# Design review: a minibinder against nitrite reductase

## The starting design and its fit

The target was a nitrite reductase from Alphaproteobacteria, possibly a single domain of the enzyme, and the binder was an 87-residue miniprotein.

Target sequence: MAEYLVCSEHEIVDGGRKVVACGDKEIGIFRVKGALHAWHNMCPHRQGPICQGRIYPEVVEPVDENCEVRTLQYNEGNMHVACPWHGWEFNLETGRNPVGRYRLHRAELAIREGQVYVVL

Starting design: GKKEVRISYDIKTKELIIIEKDGDNVKEFTIKPEEMLKFLKDLLKKLLKQGGKEEDIITVRNQIRLLAYVVENNEPLDIIKIDPIFQ

Structure prediction before any mutation:
Amino acid sequence: MAEYLVCSEHEIVDGGRKVVACGDKEIGIFRVKGALHAWHNMCPHRQGPICQGRIYPEVVEPVDENCEVRTLQYNEGNMHVACPWHGWEFNLETGRNPVGRYRLHRAELAIREGQVYVVL
Amino acid sequence: GKKEVRISYDIKTKELIIIEKDGDNVKEFTIKPEEMLKFLKDLLKKLLKQGGKEEDIITVRNQIRLLAYVVENNEPLDIIKIDPIFQ
């Protein structure tokens, strides 16, 4: 188990991110609703750089019993990141894809004297 | 894969630009967002009714969600359906 010093916790503002190399791994650290969440920079679809993706609010596309997409809705309480390769999206707090079983690989963080460390 | 498809949204023209690369062959065309959304929704309907692969269904659903969002907010979009670019 190794710890990698990243930055002061205040350097990652709400809605912001920092992507860092930790050995042979690349980790994205996002601040969402005041809390830090860290994810491996690997989309479970085709290993795309998910942590380089665009952050946007959850979009809900209801599909009815006839397999038709109904009116789209937005949930600004849930912020997602979308992979720049195929657009797979994941909730930044849970790492879950909203429409399938896939999820991002969480990285553990430690905060020591106001400094953020990735723990691998 | 040899064939690449890149989809981008031009916030000035409000059109989607599709670039298909197959080796040295490059095709570029534009499509209106509402036409692309209809295409994706029809494709989703086919996949759901015919029991398509889960990964394809997720991809189409997520692309519908993303495209709808960027068009409504007139924000740039750039999706590359290929292997990783250098980091």

All structures and outcomes here were computed, with predictions rather than assays deciding each comparison.

The starting design laid its second helix across a surface made mostly of loops. At one end of that helix, Glu54 and Glu55 paired with the target's Arg101 and Arg46, and Ile58 rested against the target's Trp88, Val99, Gly100 and Tyr102. Further along, the binder's Arg61 and Arg65 met acidic target residues, and its Tyr69 lay against the target's Tyr56, Pro57, Val59 and Tyr74. On the flanks, the first helix touched the target loop around Cys67, and the fourth strand ran beside target residues Pro84 to His86.

Each design was made from the best one so far, called the template, and compared with it.

## The second helix and its neighbours

The binder with A68L was predicted to be a stronger hit than the starting design. Its Ala68 had scarcely reached the target's Leu72 and Tyr74, whereas leucine settled against the target's Pro62, Val69 and Leu72. The larger side chain probably filled an underused hydrophobic patch, although the binder's Lys45 lost its salt bridge to the target's Glu68. This design became the template.

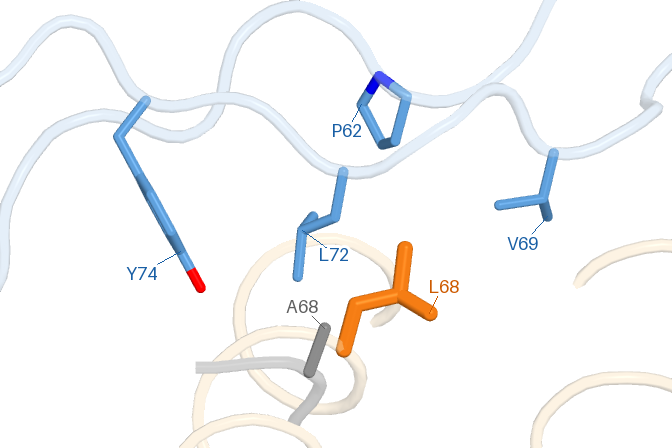
A68L is shown beside the target's Pro62, Val69, Leu72 and Tyr74, with the old side chain gray, the new one orange and target residues blue. Throughout, dashed lines are the polar contacts of just the one model drawn; the text follows the consensus of the predictions, so the two can differ.

Introduced together, L68K and I82V lowered the predicted affinity. The lysine still touched the target's Val69 and Leu72 and hydrogen-bonded to the backbone of its Arg70, but left Pro62. Binder position 82 made only glancing contact with either side chain. A charge on the hydrophobic patch was a plausible cause, though this pair did not separate the replacements. Neither was kept.

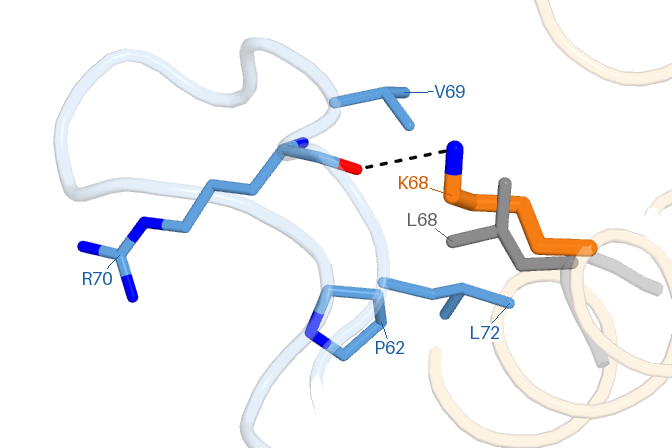
L68K is shown with the target's Pro62, Val69, Arg70 and Leu72.

Relative to the template, K45L with T59Y seemed in the model to strongly disfavor complex formation. The binder's Lys45 had lain against the target's Cys67, and its Thr59 had hydrogen-bonded to the target's Trp88. The new design could not be placed reliably, so its contacts offered no explanation. Tyrosine may have been too bulky for the threonine's place, and the template stood.

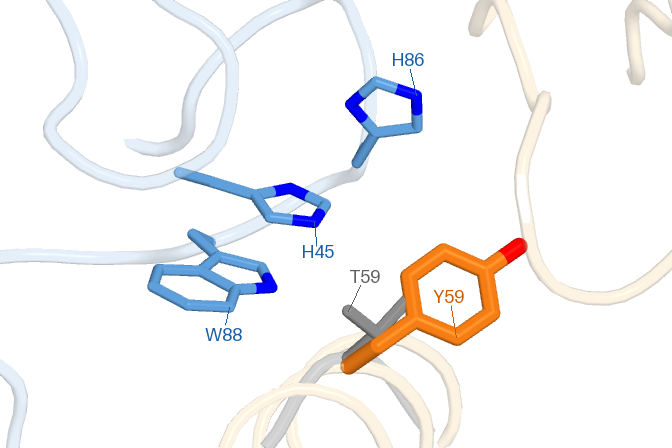
T59Y is shown with the target's His45, His86 and Trp88.

For R65Q, the predicted outcome was a large loss of affinity. The binder's Arg65 had formed salt bridges with the target's Glu61 and Glu89, hydrogen-bonded to the backbone of Val59 and packed against Pro98, among others. Glutamine retained contact with the target's Val59 and Pro62 and hydrogen-bonded to Glu89, but apparently lacked the charge and reach this acidic site required. Arginine stayed.

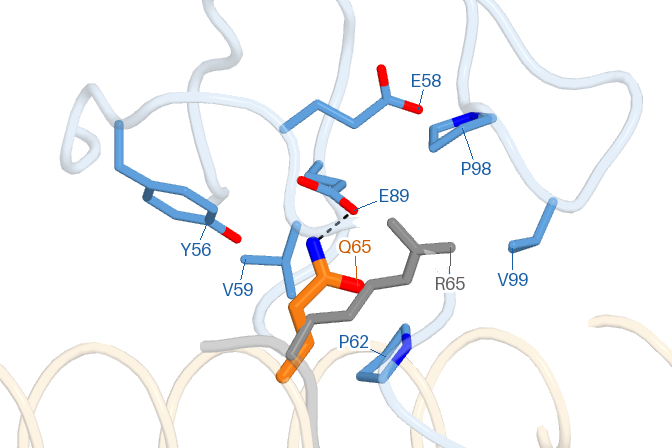
R65Q is shown with the target's Tyr56, Glu58, Val59, Pro62, Glu89, Pro98 and Val99.

The binder bearing E54R and E75R was expected to stick about as well as the template. Both original glutamates had formed salt bridges, with the target's Arg101 and Arg54 respectively. The new Arg54 of the binder sat near the like charge of the target's Arg101, and its Arg75 found no stable partner. These peripheral salt bridges therefore seemed dispensable, perhaps because water competes well for exposed charges. The template was unchanged.

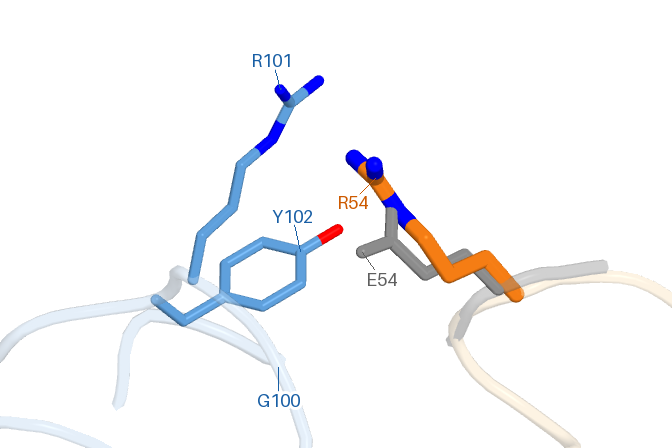
E54R is shown with the target's Gly100, Arg101 and Tyr102.

## The fourth strand and the hydrophobic patches

I80L with K81L rendered the binder stickier in the prediction. Binder position 80 kept its backbone hydrogen bond with the target's Pro84, while position 81 moved its packing from the target's Trp85 to His86. An uncharged side chain may have suited these rings better, but neither replacement was tried alone. Both were carried forward.

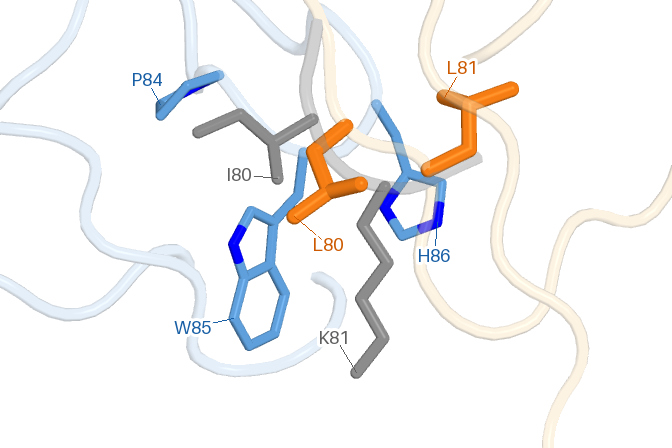
K81L and I80L are shown with the target's Pro84, Trp85 and His86.

The binder with L68K alone was a weaker predicted hit than the template. Lysine touched the same target residues as leucine, Pro62, Val69 and Leu72, while the binder's Leu37 lost contact with that valine. The likely cost was holding a charged group against a nonpolar surface. Leucine was retained.

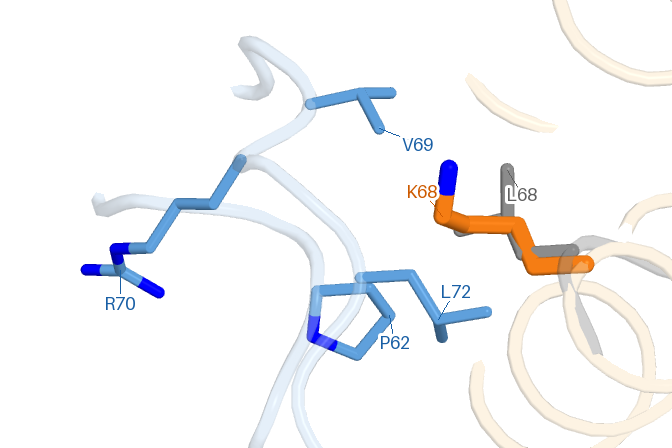
L68K is shown among the target's Pro62, Val69, Arg70 and Leu72.

Introduced into the template, I58Q compromised the computed affinity. The binder's isoleucine had packed against the target's Trp88, Gly100 and Tyr102, and glutamine kept only Trp88. The binder's Glu55 and Asn62 also stopped packing on that tryptophan. Despite some new contacts nearby, a polar amide seemed a poor fit for this aromatic site, and it was dropped.

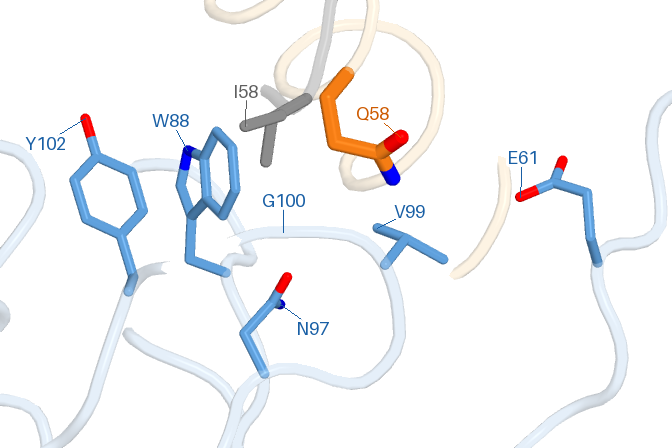
I58Q is shown with the target's Glu61, Trp88, Asn97, Val99, Gly100 and Tyr102.

Relative to the template, K41A with E72F was predicted to favor complex formation. Alanine gave up the binder's salt bridge from Lys41 to the target's Glu68 and only grazed the target's Cys67 and Val69. Phenylalanine packed on the target's Leu72, as the glutamate had. Exchanging an acid for a nonpolar ring there could explain the gain, but the credit belonged to the pair, which entered the template.

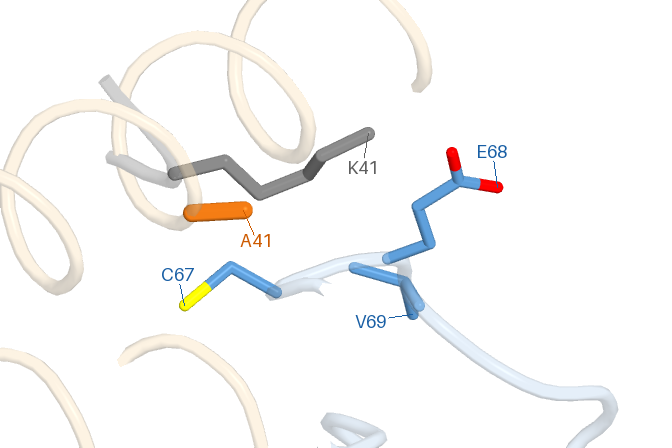
K41A is shown with the target's Cys67, Glu68 and Val69.

For K45L with I58V, the predicted outcome was essentially unchanged affinity. Leucine took over the lysine's contact with the target's Cys67. Valine preserved packing on the target's Trp88, Val99 and Tyr102, losing Gly100, so a smaller hydrophobic residue appeared adequate. Tolerance of K45L here also cast suspicion on T59Y in the earlier pairing, albeit on a different template. Neither replacement was adopted.

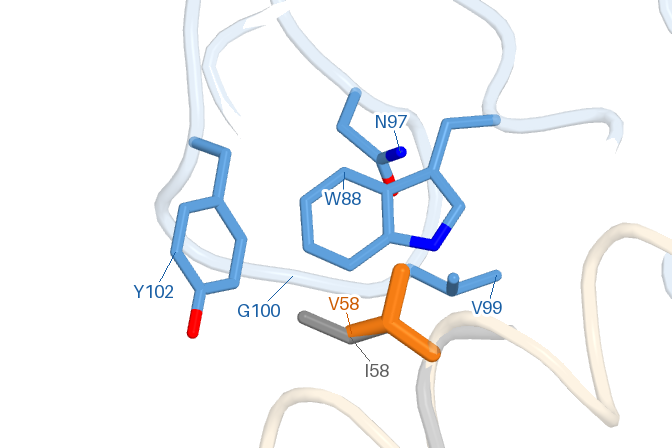
I58V is shown with the target's Trp88, Asn97, Val99, Gly100 and Tyr102.

The binder bearing I79N was predicted to stick better than the template. Its Ile79 had packed on the target's His86, whereas asparagine merely brushed the target's Pro84 and Trp85, so the local contacts did not explain the gain. Elsewhere, the binder's Glu54, Arg65 and Leu68 picked up packing on the target's Arg101, Pro98 and Pro62 respectively, while other contacts were lost. The binder may have seated a little differently. I79N was carried forward.

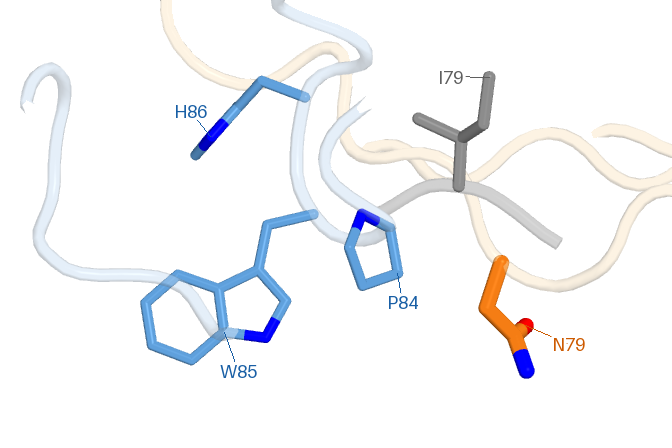
I79N is shown with the target's Pro84, Trp85 and His86.

## Charged and polar groups along the two helices

E54F with L66K rendered the binder far less sticky in the model. Phenylalanine traded the salt bridge with the target's Arg101 for packing on its Gly100 and Tyr102. Lysine kept the leucine's contact with the target's Tyr56, reached Ala82 and formed a salt bridge with Glu89. Since binder position 54 had already tolerated losing its salt bridge, burying a charge at 66 was a plausible cause, though the phenylalanine could not be excluded. Both were set aside.

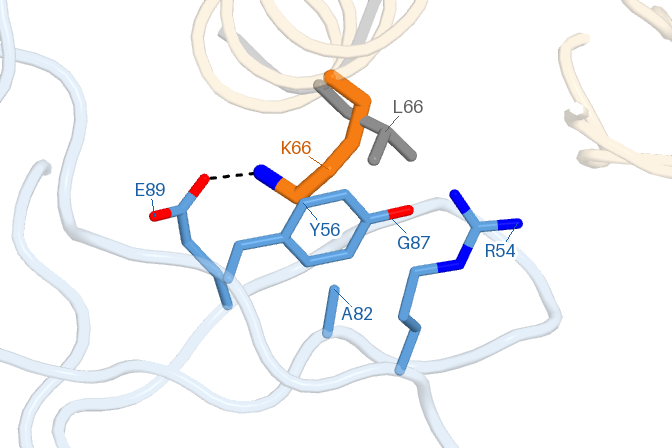
L66K is shown with the target's Arg54, Tyr56, Ala82, Gly87 and Glu89.

The binder with L44D and K45E was a much weaker predicted hit than the template. Its Leu44 and Lys45 had rested on the target's Val63 and Cys67, and the new design yielded no trustworthy placement. Adjacent acids may have suited neither these nonpolar partners nor the glutamate-bearing loop around them. The template remained.

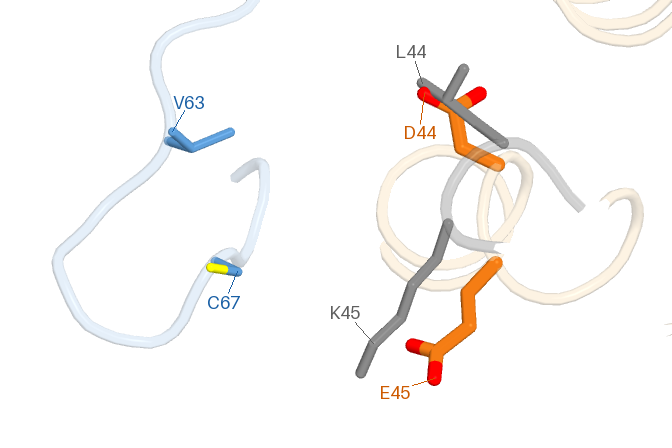
L44D and K45E are shown with the target's Val63 and Cys67.

Introduced into the template, N62Q roughly conserved the predicted affinity. The binder's asparagine had packed on the target's Trp88 and hydrogen-bonded to Asn97 and the backbone of Glu89. Glutamine kept the Trp88 and Asn97 contacts, bonded to Glu89 and the backbone of Gly87, and reached Val99. The site seemed to accept either amide, with no benefit from the added contacts, and asparagine stayed.

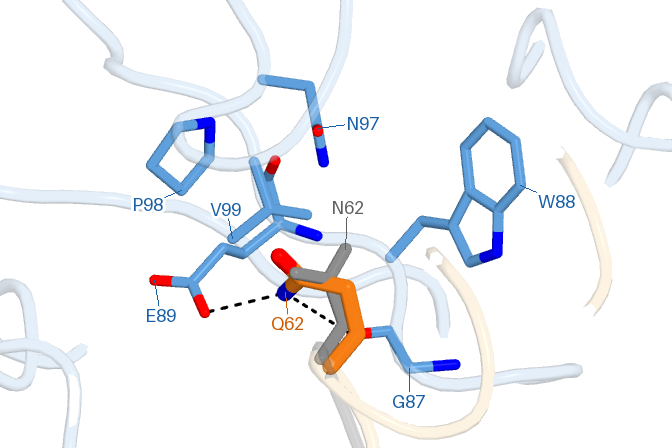
N62Q is shown with the target's Gly87, Trp88, Glu89, Asn97, Pro98 and Val99.

Relative to the template, E54R with Y69K was computed to strongly disfavor complex formation. The binder's new arginine lost the contact with the target's Arg101 and hardly touched Tyr102. Its Tyr69 had spanned the target's Arg54, Tyr56, Pro57 and Tyr74, but lysine reached only the tyrosines. As E54R had been tolerated in another pairing, losing the broad aromatic ring was the likelier cause. Neither was kept.

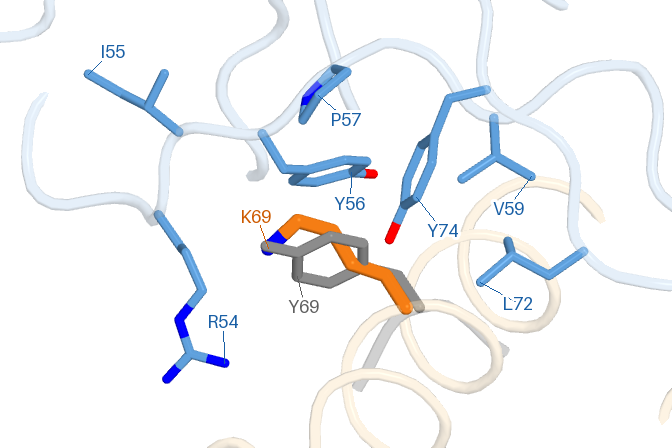
Y69K is shown with the target's Arg54, Ile55, Tyr56, Pro57, Val59, Leu72 and Tyr74.

For E55R with L68M, the predicted outcome was little change in affinity. Arginine gave up the salt bridge with the target's Arg46, but still packed on Trp88 and hydrogen-bonded to Tyr102 and the backbone of His45, which may have compensated. Methionine covered the target's Pro62, Val69 and Leu72 as leucine had, consistent with a preference for sizeable nonpolar side chains there. The template stood.

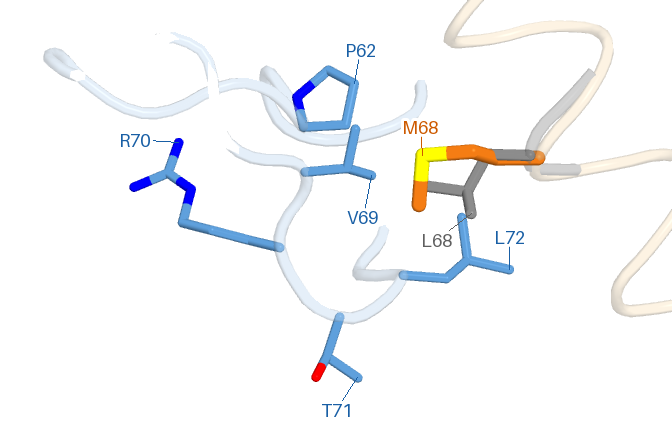
L68M is shown with the target's Pro62, Val69, Arg70, Thr71 and Leu72.

The binder bearing I58R and E75Q was expected to stick far worse than the template. Arginine kept all the isoleucine's partners and added hydrogen bonds to the target's Asn97 and the backbone of Val99. Glutamine lost the salt bridge with the target's Arg54. That bridge had looked dispensable before, so the likelier problem was a bulky charged group at the hydrophobic site of binder position 58. Both replacements were left out.

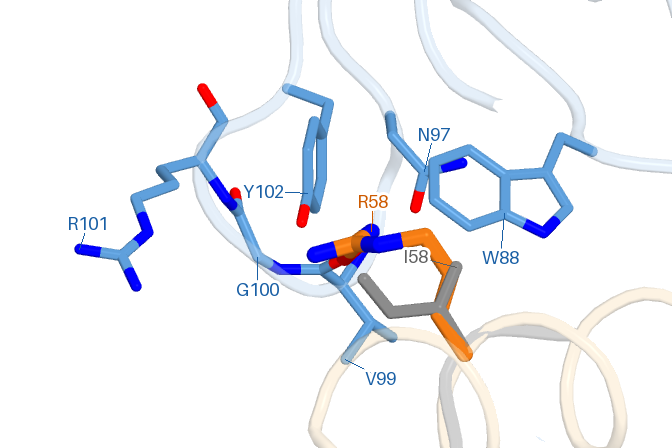
I58R is shown with the target's Trp88, Asn97, Val99, Gly100, Arg101 and Tyr102.

## The interface as a whole

The best design carried K41A, A68L, E72F, I79N, I80L and K81L. It was predicted to bind far better than the starting design, with a confidently modelled interface.

Final design: GKKEVRISYDIKTKELIIIEKDGDNVKEFTIKPEEMLKFLADLLKKLLKQGGKEEDIITVRNQIRLLLYVVFNNEPLDNLLIDPIFQ

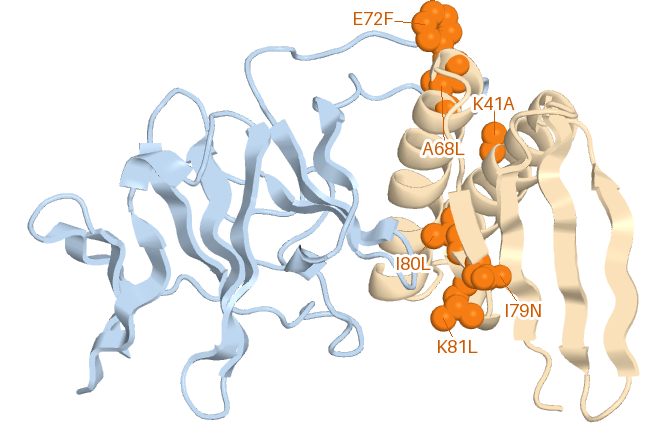
The whole final complex is shown with the target pale blue, the binder pale orange and the side chains that differ from the start as orange spheres.

The predictions favored an interface carried by the second helix. The clearest preferences were arginine at binder position 65, facing the acidic site around the target's Glu61; a compact hydrophobe at 58, against the target's Trp88 and Tyr102; and leucine, or apparently methionine, at 68, on the target's Pro62, Val69 and Leu72. Paired replacements suggested keeping the binder's Tyr69, Leu66 and small Thr59, while either amide served at 62.

On the flanks, the predictions favored Asn79, the Leu80 and Leu81 pair, and Ala41 with Phe72 in the binder. Its salt bridges from positions 54, 55 and 75 appeared negotiable. They argued against polar or charged residues at 58, lysine at 68, glutamine at 65 and paired acids at 44 and 45, and more tentatively against lysine at 66 or 69. Extra hydrogen bonds or salt bridges did not rescue designs that put a charge on this target's hydrophobic patches.